Client: I have a nanobody against Ribonuclease P protein component 4 from Candidatus Helarchaeota archaeon, and the target sequence may be only one domain of that protein. RNase P is the enzyme that trims the leading end off precursor tRNAs. Both chains are numbered sequentially from their first residue.
Target sequence: MANRIIKRKKFIKKIASEQIIVLFEQAKQIFKEDPGKSQRYTDMARAISKKCKARIPGQYKIQICRHCKSYLMPGKNCRIRIRSNKKRHMTITCFNCKKSTRYYY
Starting nanobody: QVQLQESGGGLVQPGGSLRLSCAASGDIDRPFTMGWYRQAPGHQRELVAVKTSGGSTAYTESVKGRFTISRDNARKMVYLQMNSLKPEDTAVYYCNASVLVRDGGYLGWYDYWGQGTQVTVSS

Predicted starting complex, target first:
């Protein structure tokens, strides 16, 4: 019984992870034409991630403002700055909420 | 800055196979996502397959089990192995790369597209 539950949860996470990737690619595709629809796809991906405990890949995490959850397109509604003073990181500033998030890589 | 060159398209009978190749050149930085899209006449461009820099893949439902995306990071290549081809797979296939590119003191997230390669599945 416990093994079946673990295998089912792994399967659900696998499907959810694939859907998250598809939704972010769709959000990217529609952003210029319909930013509202792009945000809806992003919100759906976040909801699936939370419900199924499926991780959002790192390259897509930087496309969501950690503060206001807006879908971010660099050069349009956010900017990304590289800093390498002490430890290499990037700083993403969201133009919607004006807050910044730091990512080490 | 980034250029993409597709190859491997052609005419094939239903049930046949093709392997598409995409060579990337220019400045490529992390994170880096490569993928394949297709557009048939009268239809919008649709995602076929994508592979993330972390190795995760996703496919549109109609190609699962038949198509396989792979990458050769050393040669900056991405491939699409297309098996069990159907007439509905007929389209122009485009290579896509989403990359971070340095633009002055900042990074821009850019999409780059190849010119497209025609795949025709017909008796």
């Amino acid at each position: 019984m416990a093994n079946r539950i673990i295998k089912r949860k792994k399967f659900i996470k696998k499907i959810a992870s694939e859907q998250i990737i598809v939704l972010f690619e769709q959000a990217k595709q529609i952003f210029k034409e319909d930013p509202g629809k792009s945000q809806r796809y992003t919100d759906m991906a976040r909801a699936i991630s939370k419900k199924c405990k499926a991780r959002i890949p790192g390259q897509y995490k930087i496309q969501i403002c950690r503060h206001c959850k807006s879908y971010l397109m660099p050069g349009k509604n956010c900017r990304i700055r590289i800093r390498s003073n002490k430890k290499r990181h990037m700083t993403i500033t969201c133009f919607n909420c004006k807050k910044s998030t730091r990512y080490y890589y | 800055q980034v250029q993409l060159q597709e190859s491997g398209g052609g005419l094939v009978q239903p049930g046949g196979s093709l392997r598409l190749s995409c060579a990337a050149s220019g400045d490529i930085d992390r994170p880096f996502t490569m993928g394949w899209y297709r557009q048939a006449p009268g239809h919008q461009r649709e995602l076929v397959a994508v592979k993330t820099s972390g190795g995760s893949t996703a496919y549109t439902e109609s190609v699962k089990g038949r198509f396989t995306i792979s990458r050769d990071n050393a040669r900056k290549m991405v491939y699409l192995q297309m098996n069990s081809l159907k007439p509905e797979d007929t389209a122009v296939y485009y290579c896509n790369a989403s990359v971070l590119v340095r633009d002055g003191g900042y990074l821009g997230w850019y999409d780059y597209w190849g010119q497209g390669t025609q795949v025709t599945v017909s008796s």
How does this starting design sit?

Consultant: It lies across target helices and neighbouring strands. CDR3 covers the strands: the binder's Tyr106 rests on the target's Arg79 and Arg81, Leu107 pairs backbone to backbone with Ile80 and also touches Ile82, and Trp109 sits against Pro74. CDR3 also reaches the target's Lys28, through Asn96, Ser98 and a salt bridge from Asp111. On the helical side, the binder's Thr33 hydrogen-bonds to Gln59, Thr52 contacts Gln59 and Tyr60, Ala58 nestles against Glu18 and Ile21, Tyr37 and Leu47 meet Glu25, and Lys64 pairs with Glu18. All of this is computed, not measured: a model predicts the complexes and scores how binding shifts between them.

Client: True or false: Tyr106→Lys plus Asp111→Arg, both in CDR3, strengthens binding to the target.

Consultant: False; predicted binding gets much weaker, and the starting design stays the current lead. Tyr106 lies on Arg79 and Arg81, while Asp111 pairs with Lys28. The model finds no reliable placement for the mutant. A likely reason is charge, since both substitutions put positive side chains opposite positive target residues. Their separate shares are unknown.

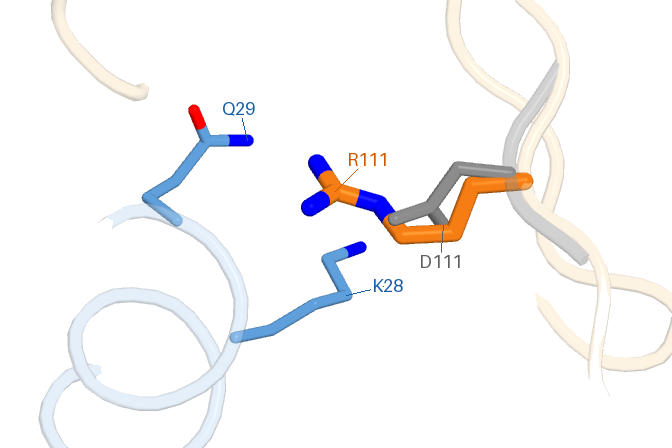
Asp111→Arg near the target's Lys28 and Gln29, with the old side chain gray, the new one orange and target residues blue, the mutant laid onto the earlier design's pose. Here and below, any dashes link polar atoms that lie close in one sampled model; the discussion ignores those that don't recur across predictions.

Client: I'm thinking about Leu107→Arg with Gly108→Arg in CDR3. Worth it?

Consultant: Probably not; binding is predicted to fall a long way, so the lead is unchanged. Leu107 touches Ile80 and Ile82 and makes a backbone pairing with Ile80; Gly108 only grazes Pro74. With both arginines, the predicted pose is no longer trustworthy. Charge placed against a greasy patch probably contributes, though the pair can't be split.

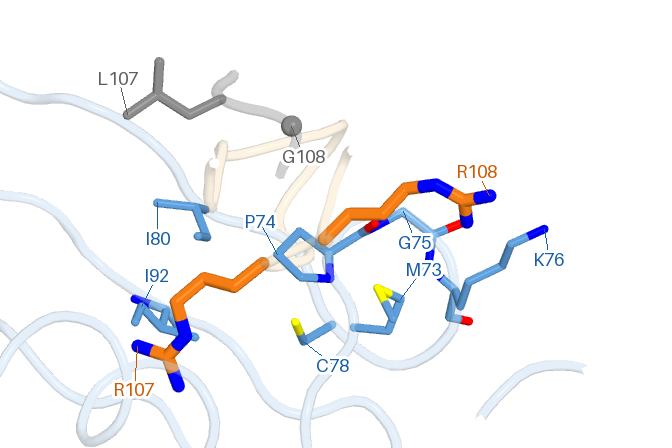
Leu107→Arg and Gly108→Arg laid onto the earlier design's pose, near target residues including Pro74, Gly75 and Ile80.

Client: True or false: compared with the current lead, Arg30→Ser plus Thr33→Tyr in CDR1 changes binding very little.

Consultant: False; binding deteriorates sharply in the prediction, and the lead stands. Thr33 hydrogen-bonds to the target's Gln59, and Arg30 has only slight contact with Tyr105. Neither new residue is placed with confidence. The larger Tyr33 may not fit where Thr33 did, but losing Arg30 could matter too.

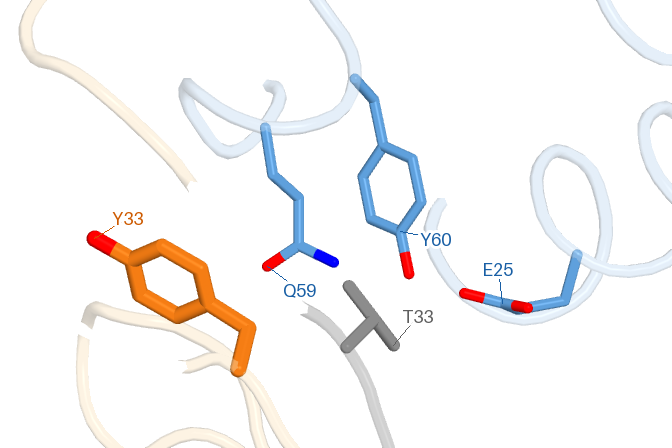
Thr33→Tyr beside the target's Glu25, Gln59 and Tyr60.

Client: Should I prioritize Tyr59→Trp in CDR2 with Leu100→Ile in CDR3 when choosing which binders to make?

Consultant: No particular reason; predicted binding is about the same, and neither substitution is carried forward. Residue 59 only skims the target's Val22, as Tyr or as Trp. Leu100 lightly touches Ile62 and Ile80, whereas Ile100 settles on Met90. These are modest swaps between hydrophobic side chains, which may be why little changes overall.

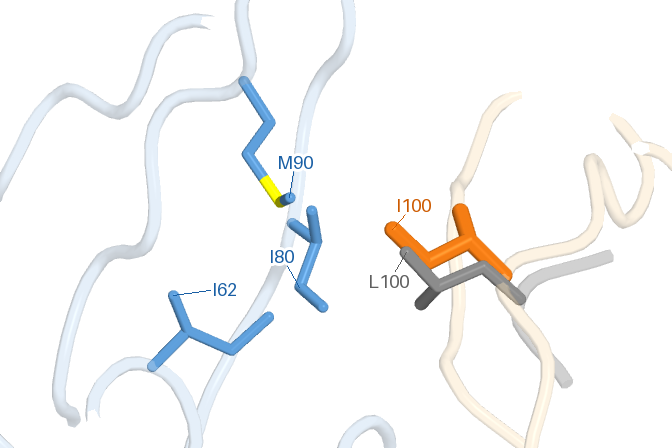
Leu100→Ile near the target's Ile62, Ile80 and Met90.

Client: Weaker or stronger: the mutant with Ser98→Asp in CDR3?

Consultant: Weaker, by a plain margin in the prediction, so Ser98 stays. Ser98 hydrogen-bonds to the target's Lys28. Asp98 gains a salt bridge with that lysine but also comes close to the target's Glu25. Repulsion between the two negative charges plausibly costs more than the salt bridge returns.

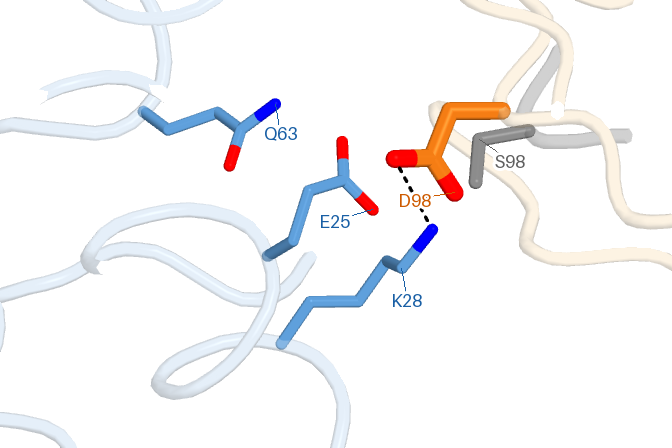
Ser98→Asp near the target's Glu25, Lys28 and Gln63.

Client: Is Leu107→Val, on its own, bad news for binding?

Consultant: No, it's neutral news: the model expects about the same binding, and Leu107 remains in the lead. Val107 still touches Ile80 but gives up Ile82 and the backbone pairing. Tyr106 also loses Arg79 and Arg81, while Trp109 picks up Ile80. Valine is still hydrophobic, which may help preserve binding, though the contacts alone would suggest a loss.

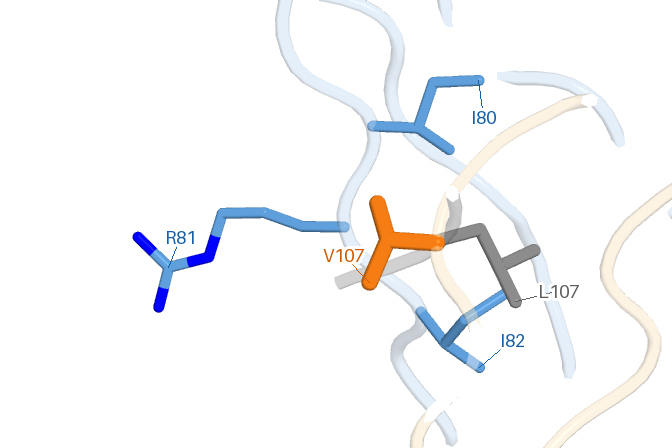
Leu107→Val against the target's Ile80, Arg81 and Ile82.

Client: True or false: Ala58→Phe in CDR2 strengthens binding to the target.

Consultant: False; predicted binding gets much weaker, and Ala58 is kept. Ala58 fits against the target's Glu18 and Ile21. Phe58 holds Glu18 and swaps Ile21 for Val22, while Thr52 loses Gln59. Nearby, Val50 gains Ile21 and Ser53 gains a hydrogen bond to Gln59. The likeliest problem is bulk where a small residue sat.

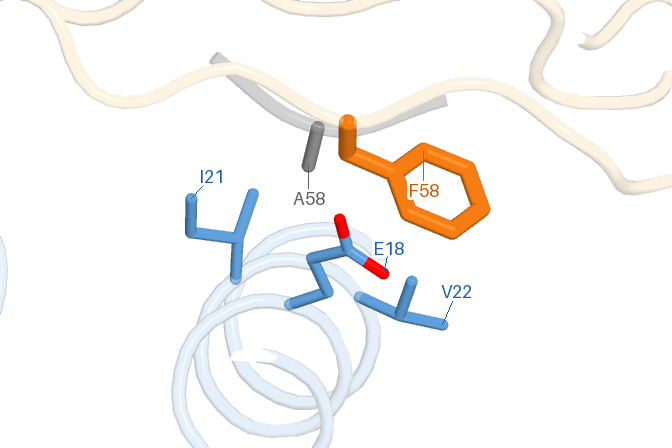
Ala58→Phe beside the target's Glu18, Ile21 and Val22.

Client: I'm thinking about Arg30→Glu in CDR1 with Ala58→Ile in CDR2. Worth it?

Consultant: Probably not; a large drop in binding is predicted, and the lead is unchanged. Arg30 barely reaches Tyr105, and Ala58 sits on Glu18 and Ile21. The model can't place either replacement reliably. Added size at 58 is a plausible cause, but the charge reversal at 30 came with it.

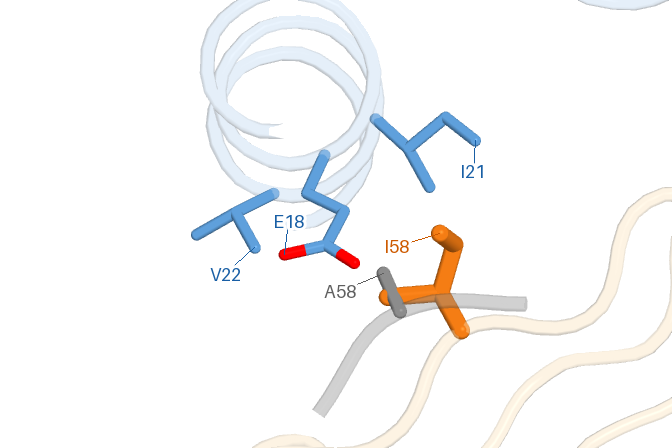
Ala58→Ile beside the target's Glu18, Ile21 and Val22.

Client: True or false: compared with the current lead, Thr52→Ser in CDR2 changes binding very little.

Consultant: False; the prediction has binding deteriorate plainly, so Thr52 stays. Thr52 lies against the target's Gln59 and Tyr60. Ser52 makes a hydrogen bond to Gln59 but no longer covers Tyr60. The missing methyl group probably costs more than the polar contact gives.

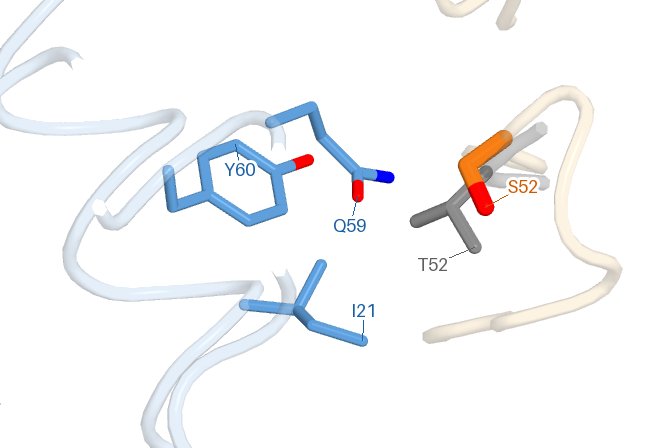
Thr52→Ser near the target's Ile21, Gln59 and Tyr60.

Client: Should I prioritize Arg102→Leu in CDR3?

Consultant: No, deprioritize it; predicted binding falls steeply, and Arg102 is retained. Arg102 makes only marginal contact with the target's Ile82, and Leu102 has no lasting contact at all. So small a loss doesn't account for so large a drop, and the contacts leave the cause open.

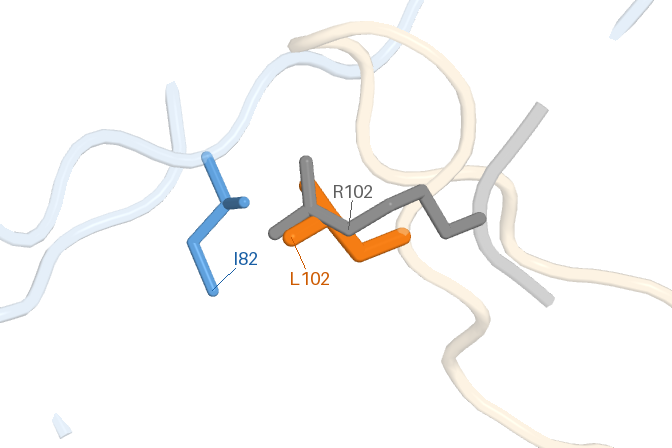
Arg102→Leu near the target's Ile82.

Client: Weaker or stronger: the mutant with Tyr106→Asn and Asp111→Gly?

Consultant: Much weaker, according to the model, so both original residues stay. Tyr106 covers Arg79 and Arg81, and Asp111 holds Lys28 through its charge. The mutant has no dependable pose. It removes an aromatic surface and a negative charge together, and either loss could be responsible.

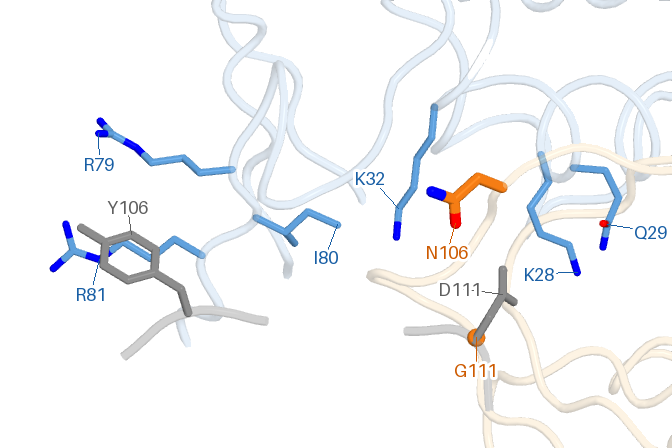
Tyr106→Asn and Asp111→Gly laid onto the earlier design's pose, near target residues including Lys28, Arg79 and Arg81.

Client: Is Asn96→Arg in CDR3 bad news for binding?

Consultant: Yes, binding plainly suffers in the prediction, and the lead keeps Asn96. Asn96 hydrogen-bonds to the target's Lys28. Arg96 forms a salt bridge with Glu25 instead, but sits near Lys28, and Asp111 loses its packing there. Repulsion from the lysine probably outweighs the new pairing.

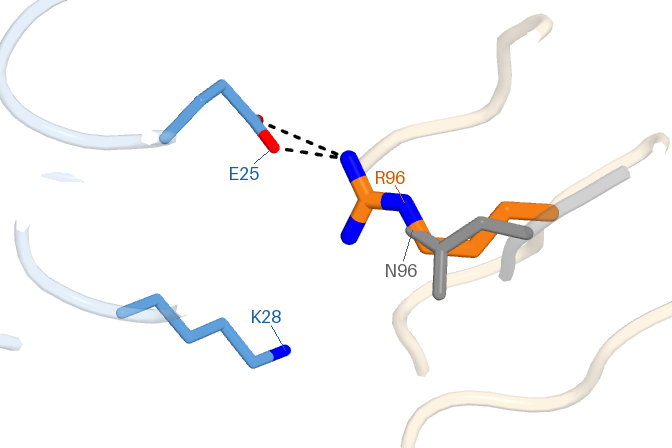
Asn96→Arg between the target's Glu25 and Lys28.

Client: True or false: Gly105→Leu in CDR3 strengthens binding to the target.

Consultant: True, predicted binding improves clearly, and this mutant becomes the current lead. Gly105 merely brushes Arg81 and Ile82. Leu105 lies on Arg81 and pairs backbone to backbone with Ile82. Elsewhere, Tyr37 gains a hydrogen bond to Gln29, Ser53 gains one to Gln59 through its backbone, and Leu100 reaches Pro74. A side chain where there was none probably gives the loop more to hold.

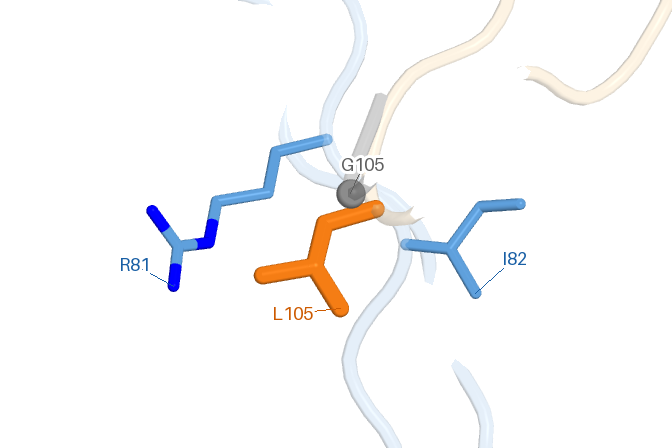
Gly105→Leu against the target's Arg81 and Ile82.

Client: With Leu105 in place, I'm thinking about Thr52→Tyr. Worth it?

Consultant: Probably not; binding is predicted to fall severely, so the Leu105 lead stands. Thr52 now touches the target's Ile21, Gln59 and Tyr60. Tyr52 can't be placed with confidence. Its size is the likely difficulty.

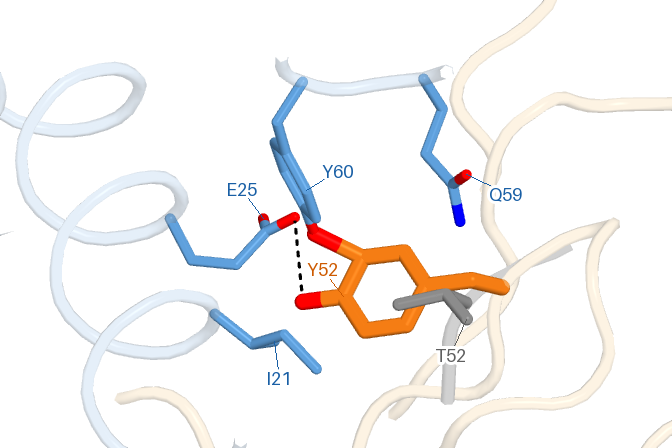
Thr52→Tyr near the target's Ile21, Glu25, Gln59 and Tyr60.

Client: True or false: compared with the current lead, Leu105→Phe plus Tyr106→Trp changes binding very little.

Consultant: False; binding deteriorates plainly in the prediction, and Leu105 and Tyr106 remain. Phe105 keeps the backbone pairing with Ile82 but loses Arg81. Trp106 holds Arg79 and Arg81 and adds Ile80. Leu107 and Trp109 gain contacts too, while those that Tyr37, Ser53 and Leu100 gained with Leu105 disappear. The added bulk may disturb the loop, but the pair can't be separated.

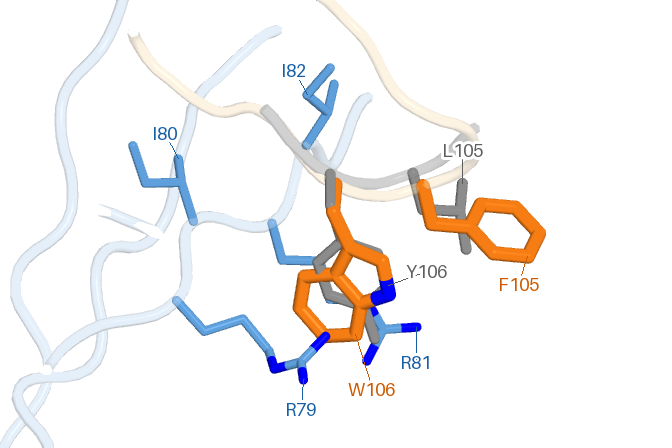
Leu105→Phe and Tyr106→Trp across the target's Arg79, Ile80, Arg81 and Ile82.

Client: Should I prioritize Trp109→Asp in CDR3?

Consultant: No, deprioritize it; the model predicts a large fall in binding, and Trp109 stays. That tryptophan spans the target's Lys28, Gln63, Met73 and Pro74. Asp109 has no trustworthy placement. A small charged residue can't replace that broad aromatic surface, which probably explains the loss.

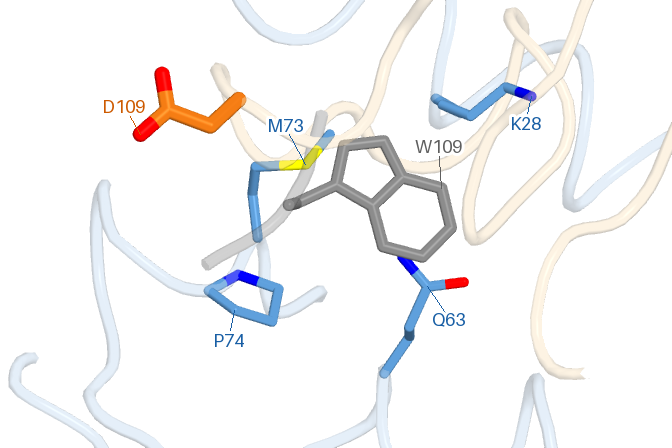
Trp109→Asp laid onto the earlier design's pose, near the target's Lys28, Gln63, Met73 and Pro74.

Client: Weaker or stronger: the mutant with Tyr59→Val in CDR2?

Consultant: Stronger, by a plain margin in the prediction, so Val59 joins Leu105 in the current lead. Residue 59 just grazes the target's Val22 before and after. Phe32 gains Tyr60 and Gln63, while Tyr37 loses its hydrogen bond to Gln29 and the binder's Trp113 leaves Gln29 as well. These shifts don't clearly explain the gain.

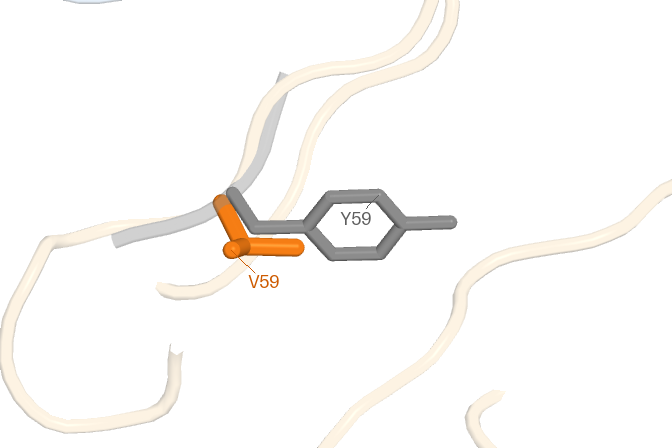
Tyr59→Val, with no target residue close enough to be drawn.

Client: Is Leu105→Gln bad news for binding?

Consultant: No, it's neutral news: predicted binding is about the same, and Leu105 stays. Gln105 trades packing on Arg81 for a hydrogen bond to it and keeps the backbone pairing with Ile82. Either side chain engages the arginine, which fits the even result.

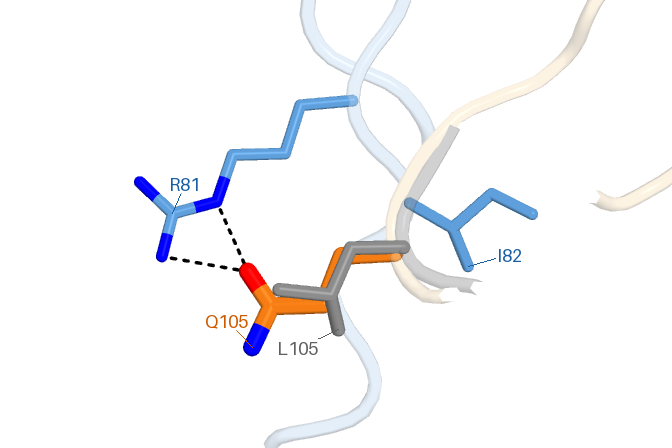
Leu105→Gln near the target's Arg81 and Ile82.

Client: True or false: Pro31→Tyr in CDR1 plus Gly108→Tyr in CDR3 strengthens binding to the target.

Consultant: True, a clear improvement is predicted, and both substitutions enter the lead. Neither Pro31 nor Gly108 has a steady target contact. Tyr31 covers Gly58, Gln59, Ile62 and Met90, and Tyr108 covers Pro74 and Gly75. Leu107 also gains Met90 and Trp109 gains Ile62, though Phe32 gives up its packing on Gln59, Tyr60 and Ile62. New aromatic surface probably helps, but the two tyrosines can't be ranked.

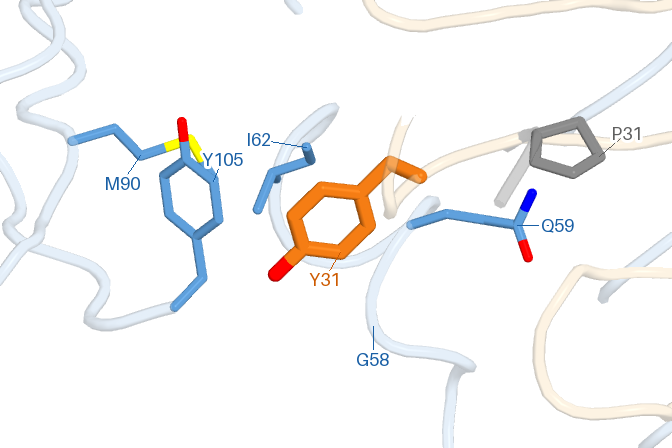
Pro31→Tyr near the target's Gly58, Gln59, Ile62, Met90 and Tyr105, with the old binder laid onto the new pose.

Client: Where does that leave the design?

Consultant: This lead is the best of the set, with binding predicted to be far stronger than the starting design's. It carries Pro31→Tyr, Tyr59→Val, Gly105→Leu and Gly108→Tyr.
Final nanobody: QVQLQESGGGLVQPGGSLRLSCAASGDIDRYFTMGWYRQAPGHQRELVAVKTSGGSTAVTESVKGRFTISRDNARKMVYLQMNSLKPEDTAVYYCNASVLVRDGLYLYWYDYWGQGTQVTVSS

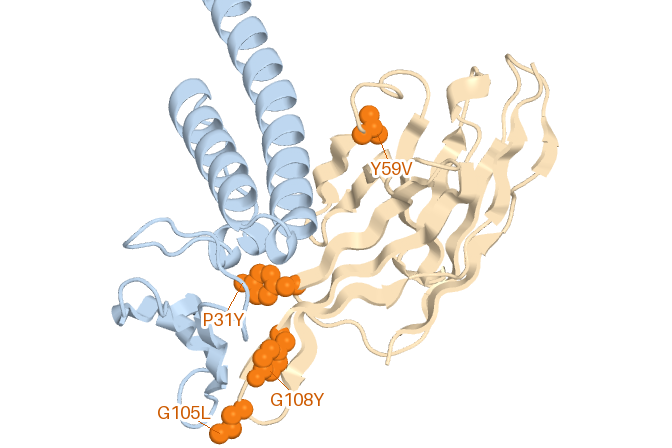
The whole final complex, target pale blue and binder pale orange, with the side chains that differ from the start as orange spheres.

Client: So what does this target want from a binder?

Consultant: The predictions favor a CDR3 that lays hydrophobic and aromatic side chains over the strands and the nearby loop. Position 109 wants a broad aromatic such as Trp, not Asp. Position 107 wants an aliphatic residue: Leu and Val come out level, while Arg fails alongside a second arginine. At 105, Leu or Gln can engage Arg81, and both are predicted to serve equally well; Phe does worse, though only tested with Trp106. Tyr at 31 and 108 looks useful as a pair.

Around the target's Lys28 and Glu25, charge needs care. Uncharged Asn96 and Ser98 are favored over Arg and Asp, because each charged version meets a like charge. Keeping Tyr106 and Asp111 is the cautious choice, though their losses always involve paired substitutions.

Against the helices, the predictions favor a small Ala at 58 and Thr at 52, where Ser falls short and Tyr falls much further. Position 59 is more forgiving: Val is favored, even though it hardly touches the target. Arg102 is best kept, for reasons the contacts don't show, and the evidence on Arg30 and Thr33 stays tangled with their partners. Above all, avoid bulk at 52 and 58, and positive charge facing the target's arginines and Lys28.